# Side-chain swaps in a minibinder against an FkbM methyltransferase domain

The target is a methyltransferase FkbM domain-containing protein from Pseudomonadota.

Target sequence: MSEYKELLVFSRPDFVTELLAVRSQEQGSLNVTLKIDAEGFEKQIFLSGFEELADALGDLFKAETVIISREINSGKEFGSVKIQCWADECYSEYFCDLAKQ

Starting binder: EPKLSFVLRLKKYDIYIRAEVAEDGSIRFYLRPKEKVGKRLAKAFKKIFRKFEKAKNEEELKKFWKKITKLIAKAPTIRIKKIESEEFFKKV

All structures and outcomes here are computed predictions, with no experimental testing behind them.

## L31K + A42L

Relative to the starting binder, our first incumbent, would L31K + A42L be expected to raise or lower binding?

Lower it greatly, most likely. In the incumbent, strand residue Leu31 and helix residue Ala42 both rest against the target's Phe61. The mutant has no reliable pose. A charge beside that ring or extra bulk at 42 could be responsible.

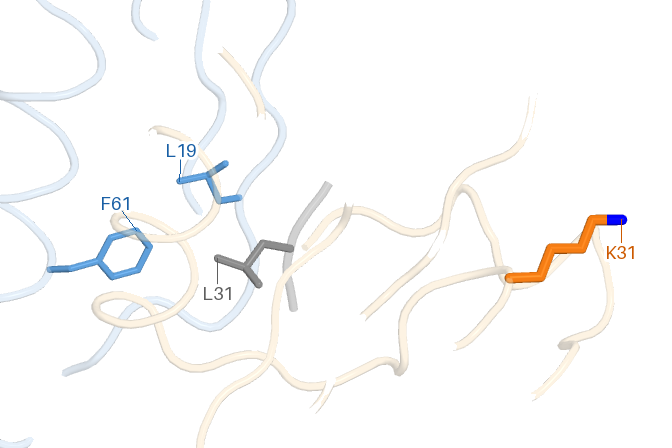
L31K overlaid on the earlier pose near target Leu19 and Phe61, with the old side chain gray, the new one orange and target residues blue. Each close-up shows one of several predicted models, with close polar atoms joined by dashes; the discussion ignores those that don't recur across predictions.

## L31K + E53Q

Weaker or stronger: the binder with L31K + E53Q?

Much weaker, by prediction. The binder docks differently: Lys31 loses the backbone hydrogen bond to target Leu19, and Gln53 only grazes target Ala54, whereas Glu53 hydrogen-bonded to the backbone of target Leu53 and Ala54. Lys31 features in both losses, suggesting that this position needs a nonpolar side chain.

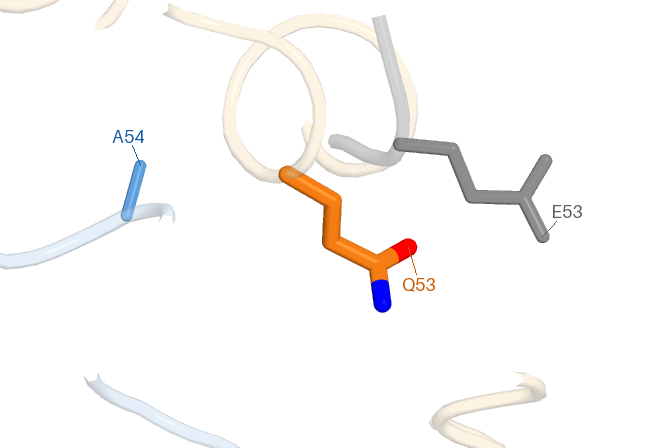
E53Q beside target Ala54, with the old binder laid onto the new pose.

## D24K + A42R + F49L

How does D24K + A42R + F49L compare with the incumbent in affinity?

It is predicted to fall far short, and no convincing complex emerges. The binder's Asp24 only brushes target Gln25, but its Phe49 covers a nonpolar patch of target Leu19, Ala54, Leu57 and Phe61. Leucine may cover less, while Arg42 would bring bulk and positive charge close to target Lys62.

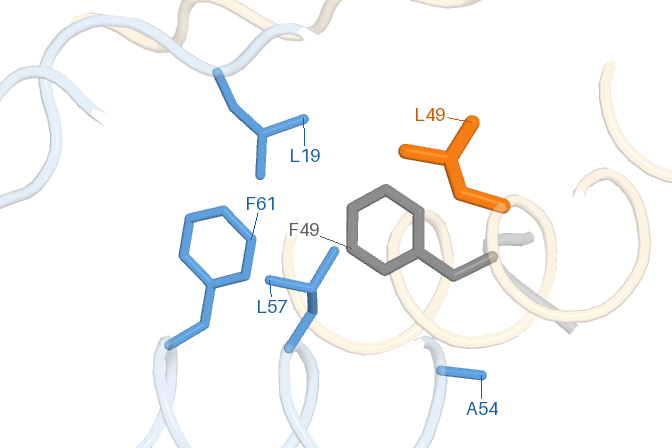
F49L overlaid on the earlier pose near target Leu19, Ala54, Leu57 and Phe61.

## E35D + A42F

Could E35D + A42F give the binder a tighter hold?

No, a far looser hold is expected, without a dependable pose. The binder's loop residue Glu35 hardly touches target Phe15, and aspartate keeps its charge. The likelier cause is Phe42, a large ring where a methyl group sat against target Phe61 and Lys62.

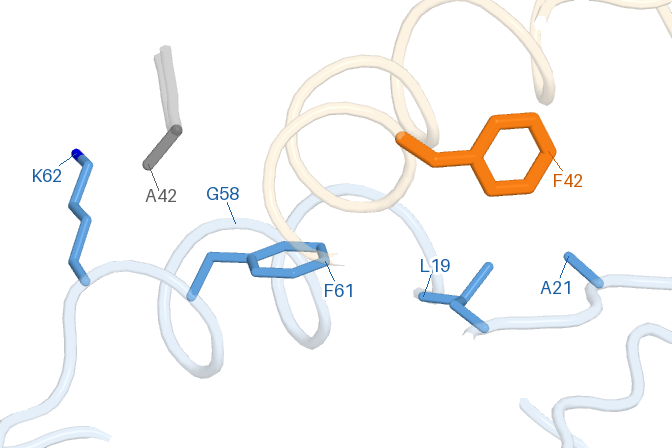
A42F overlaid on the earlier pose near target Gly58, Phe61 and Lys62.

## Y30R + E35P

Is Y30R + E35P a gain, a loss or neutral for binding?

A predicted gain. On the binder's strand, Tyr30 hydrogen-bonded to target Glu18; Arg30 makes a salt bridge with it and still lies against target Leu20. Pro35 now packs against target Phe15, although the binder's Lys36 loses that contact. Charge pairing and nonpolar packing may both help. This mutant becomes the incumbent.

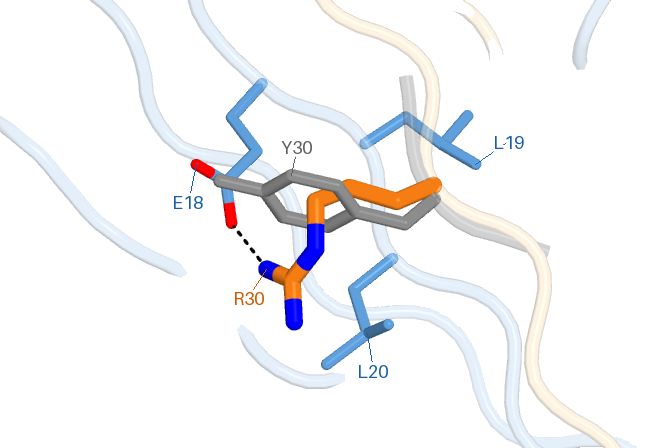
Y30R beside target Glu18, Leu19 and Leu20.

## F29I + R30N + K46W

Does F29I + R30N + K46W leave binding unchanged?

No, predicted binding drops sharply, and the pose becomes uncertain. The binder's Phe29 pairs its backbone with target Ala21, which isoleucine could in principle do too. The other swaps remove the charges behind two salt bridges, Arg30 to target Glu18 and Lys46 to target Asp55, a plausible source of the loss.

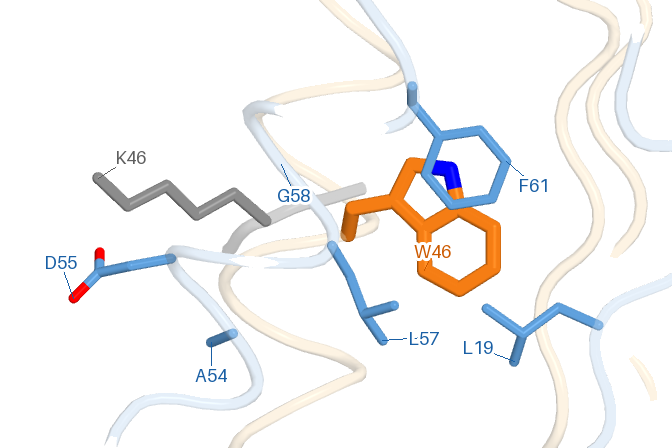
K46W overlaid on the earlier pose near target Ala54, Asp55 and Gly58.

## I27V + E53W

Would I27V + E53W be expected to raise or lower binding?

Lower it by a wide margin, most likely; the mutant cannot be placed with confidence. The binder's Ile27 and Glu53 both hydrogen-bond to target Arg23. Valine is a modest trim, whereas tryptophan may be too large where Glu53 meets target Leu53.

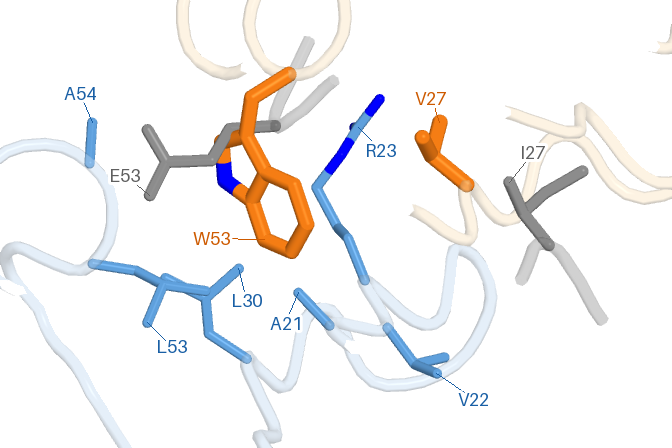
I27V + E53W near target Arg23, Leu30, Leu53 and Ala54.

## V37P + K46G + F49I

Weaker or stronger: the binder with V37P + K46G + F49I?

Weaker, in the prediction. The binder's Pro37 loses valine's contact with target Phe61, and Ile49 keeps target Ala54, Leu57 and Phe61 but misses Leu19. Gly46 gives up the salt bridge to target Asp55 and may also loosen the binder's helix, making it a reasonable suspect.

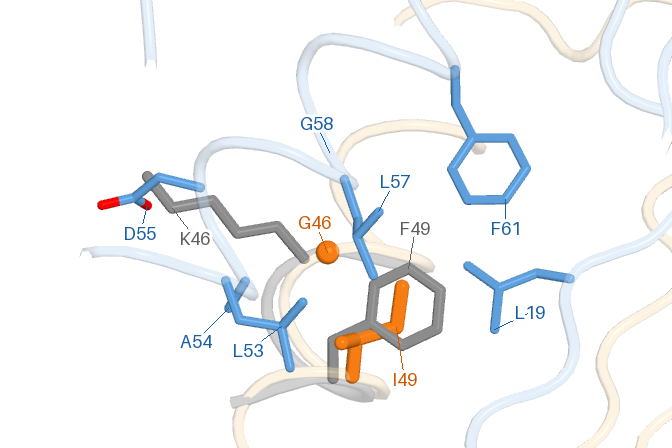
F49I + K46G near target Leu19, Asp55, Leu57 and Phe61.

## F29L + F49I

How does the affinity of F29L + F49I compare with the incumbent's?

It is predicted to outperform the incumbent, and takes its place. The binder's Leu29 retains the backbone bond to target Ala21. Ile49 trades target Leu19 for Leu53 while keeping Ala54, Leu57 and Phe61, so this patch apparently needs no aromatic ring. Since Ile49 also appeared in the previous mutant, its effect must be judged with its partners.

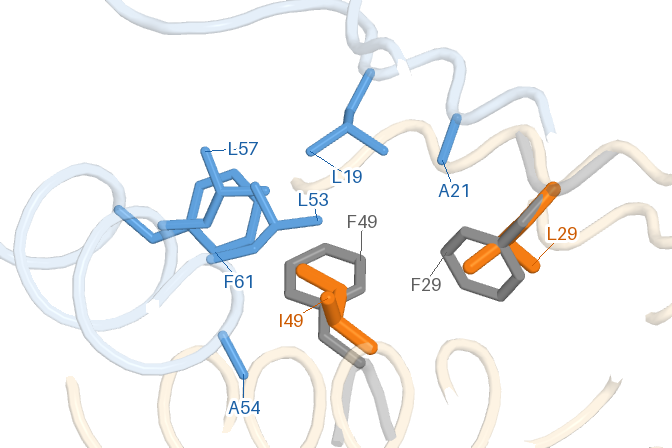
F29L + F49I near target Ala21, Leu53, Ala54, Leu57 and Phe61.

## L29F + I49Y

Could L29F + I49Y tighten the binder's hold?

No, the modelled hold is far looser. Phe29 keeps the backbone bond to target Ala21, while Tyr49 reaches that same residue and loses target Phe61. The binder's Phe52 also leaves target Leu30. Earlier incumbents had phenylalanine at both swapped positions, so tyrosine's hydroxyl may be what suits this nonpolar patch poorly.

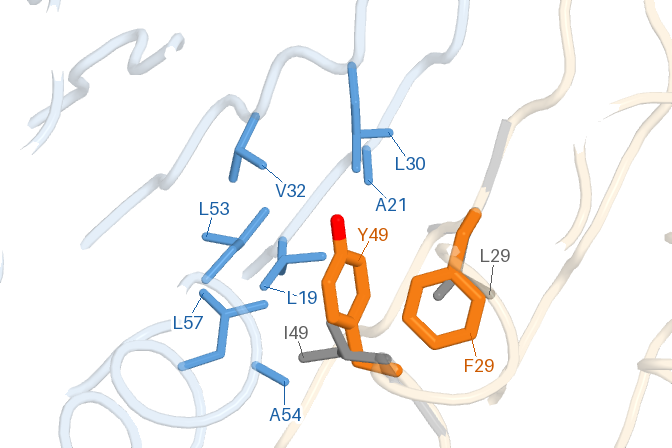
L29F + I49Y near target Ala21, Leu53, Ala54 and Leu57.

## L31I + P35I + F45L

Gain, loss or neutral for binding: L31I + P35I + F45L?

A computed gain, and all three swaps carry forward. The binder's Ile31 keeps its backbone bond to target Leu19 but shifts its packing to Phe61, which Leu45 touches just as Phe45 did. Ile35 only skims target Phe15, and the binder's Lys36 regains that contact. Aliphatic side chains may fit better around target Phe61, though no swap is tested alone.

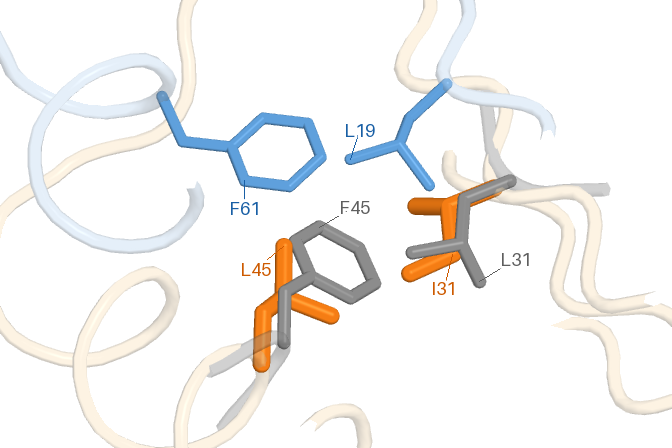
L31I + F45L beside target Leu19 and Phe61.

## G25N + V37T + E53T

Does G25N + V37T + E53T leave binding unchanged?

Yes, predicted binding is about the same, and the incumbent stays. The binder's Asn25 makes fuller contact with target Gln25, and Thr37 meets target Phe61 as the similarly shaped valine did. Thr53 loses target Leu53 but keeps Leu30 and the backbone bond to Arg23, so glutamate seems dispensable here.

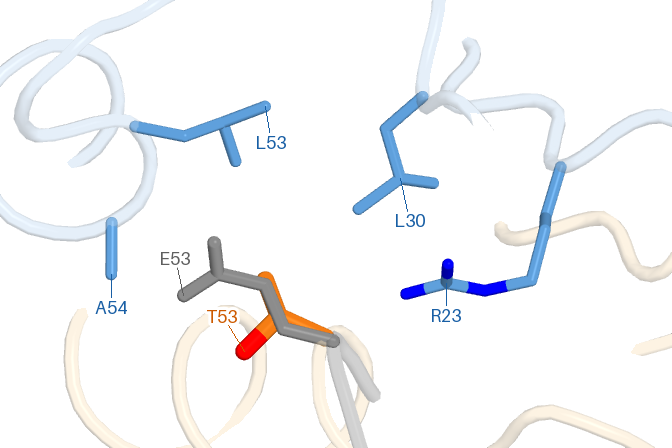
E53T near target Arg23, Leu30, Leu53 and Ala54.

## K36R + K91E

Would K36R + K91E be expected to raise or lower binding?

Neither; it would likely change little. In the binder's loop, Arg36 retains lysine's contacts and adds a hydrogen bond to the backbone of target Asp14. It also approaches the positively charged target Arg12, which may cancel any benefit. Binder position 91 makes no lasting target contact with either side chain.

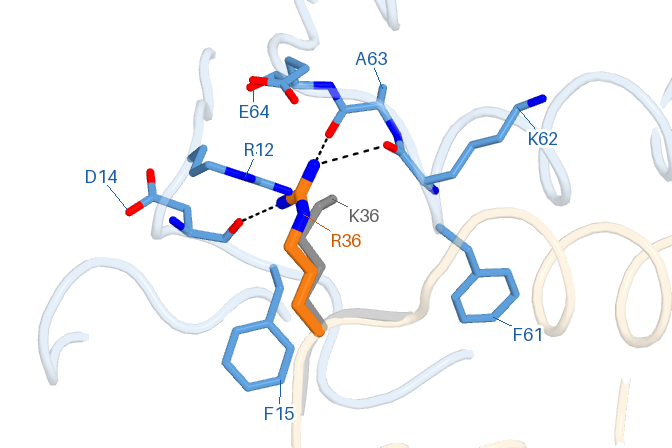
K36R near target Arg12, Asp14, Phe15, Lys62 and Ala63.

## I27F + A42D

Weaker or stronger: the binder with I27F + A42D?

Much weaker, according to the prediction. The new contacts look attractive and do not explain this: Phe27 packs against target Arg23 and Gln25, and Asp42 forms a salt bridge with target Lys62. However, the binder's Glu53 and Lys56 lose contact with target Arg23, perhaps displaced by the ring. Aspartate may also be costly in the binder's helix.

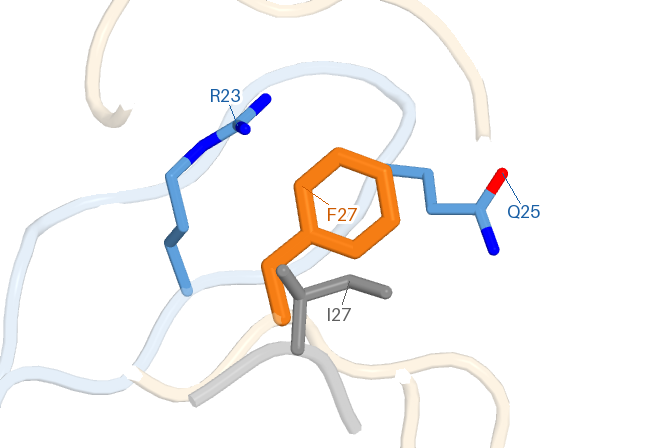
I27F beside target Arg23 and Gln25.

## P33L + K36R + V37P

How does P33L + K36R + V37P compare with the incumbent in affinity?

The two are predicted to match closely, so the incumbent remains. Unlike proline, the binder's Leu33 has a backbone NH, and it gains a backbone hydrogen bond with target Thr17. Pro37 keeps valine's contact with target Phe61. Possible offsets are that Arg36 again nears target Arg12 and the binder's Ile31 leaves target Phe61.

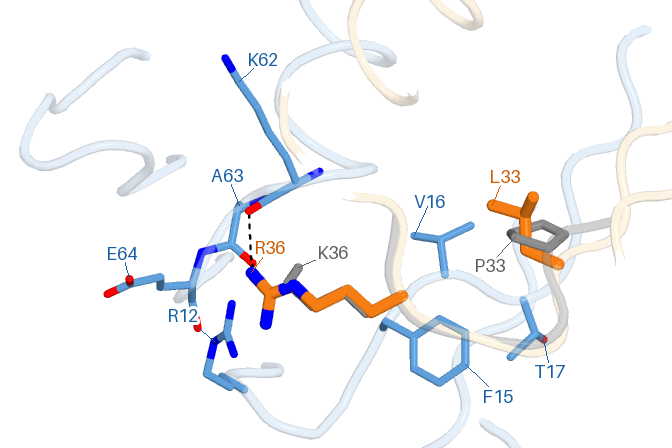
P33L + K36R near target Arg12, Phe15, Thr17 and Ala63.

## P33L + K36P

Could P33L + K36P give the binder a tighter hold?

No, the expected hold stays similar, and neither swap is kept. The binder's Leu33 again pairs with target Thr17. Pro36 still touches target Phe15 but gives up lysine's hydrogen bonds to the backbone of target Lys62 and Ala63. The binder's Val37 gains a backbone bond to target Arg12, so the loop may simply be exchanging contacts.

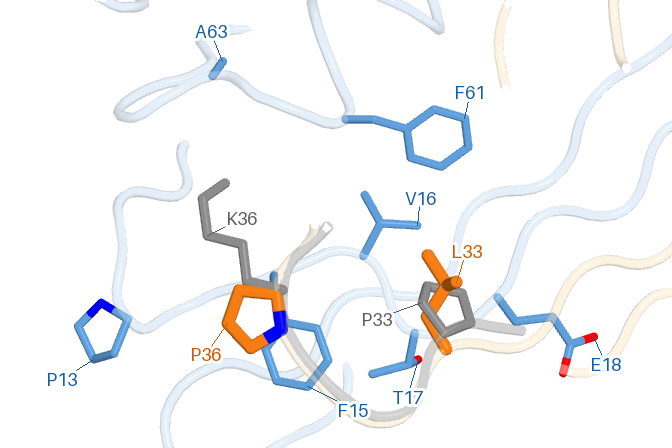
P33L + K36P near target Phe15, Thr17, Phe61 and Ala63.

## K36R + L45I

Is K36R + L45I a gain, a loss or neutral for binding?

Neutral, as modelled, so the incumbent stands. The binder's Ile45 meets target Phe61 as leucine did, though its Ile31 and Pro33 lose that contact. Arg36 exchanges a hydrogen bond to the backbone of target Lys62 for one to Asp14, again near Arg12. Both swaps preserve side-chain character, which may be why they are tolerated.

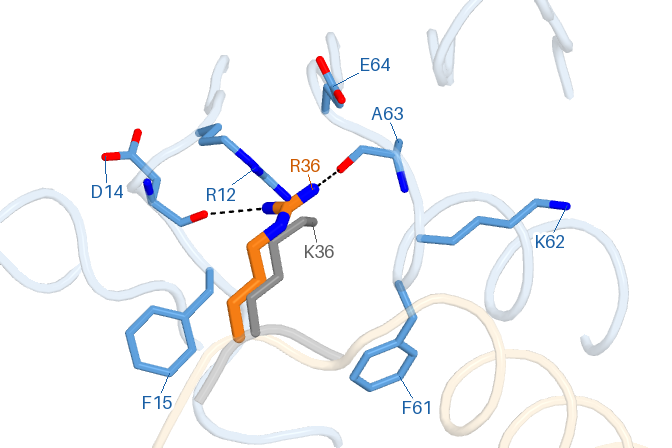
K36R near target Arg12, Asp14, Phe15 and Ala63.

## The resulting design and what the predictions favor

The best design comes from the L31I + P35I + F45L mutant and differs from the start by F29L + Y30R + L31I + E35I + F45L + F49I. It is predicted to bind far better than the starting binder, with a confidently modelled interface.

Final binder: EPKLSFVLRLKKYDIYIRAEVAEDGSIRLRIRPKIKVGKRLAKALKKIIRKFEKAKNEEELKKFWKKITKLIAKAPTIRIKKIESEEFFKKV

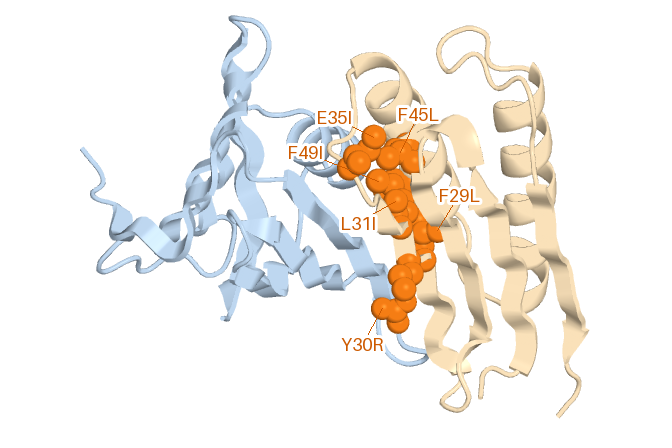
The whole final complex, with the target pale blue, the binder pale orange and side chains that differ from the start as orange spheres.

The predictions favor a binder that pairs a strand with the target's strand and lays a helix alongside. Binder positions 27, 29 and 31 make backbone bonds to target Arg23, Ala21 and Leu19. Medium-sized aliphatic side chains suit these positions, as they do 45 against target Phe61 and 49 against target Ala54 and Leu57. The binder's Phe52 adds nonpolar packing on target Ala21 and Leu30.

Around this core, positive charges are favored opposite the target's acids: Arg30 and Arg32 at target Glu18, and Lys46 and Arg50 at target Asp55. The binder's loop at 36 and 37, and neighboring position 33, tolerate several alternatives without a predicted gain.

Position 42 is best left as alanine, since every mutant that replaces it fares far worse. The predictions also argue against lysine at 31, phenylalanine at 27, tyrosine at 49, tryptophan at 53 and removing the charge at 46. Every swap came with at least one other, so these preferences remain inferences from combinations.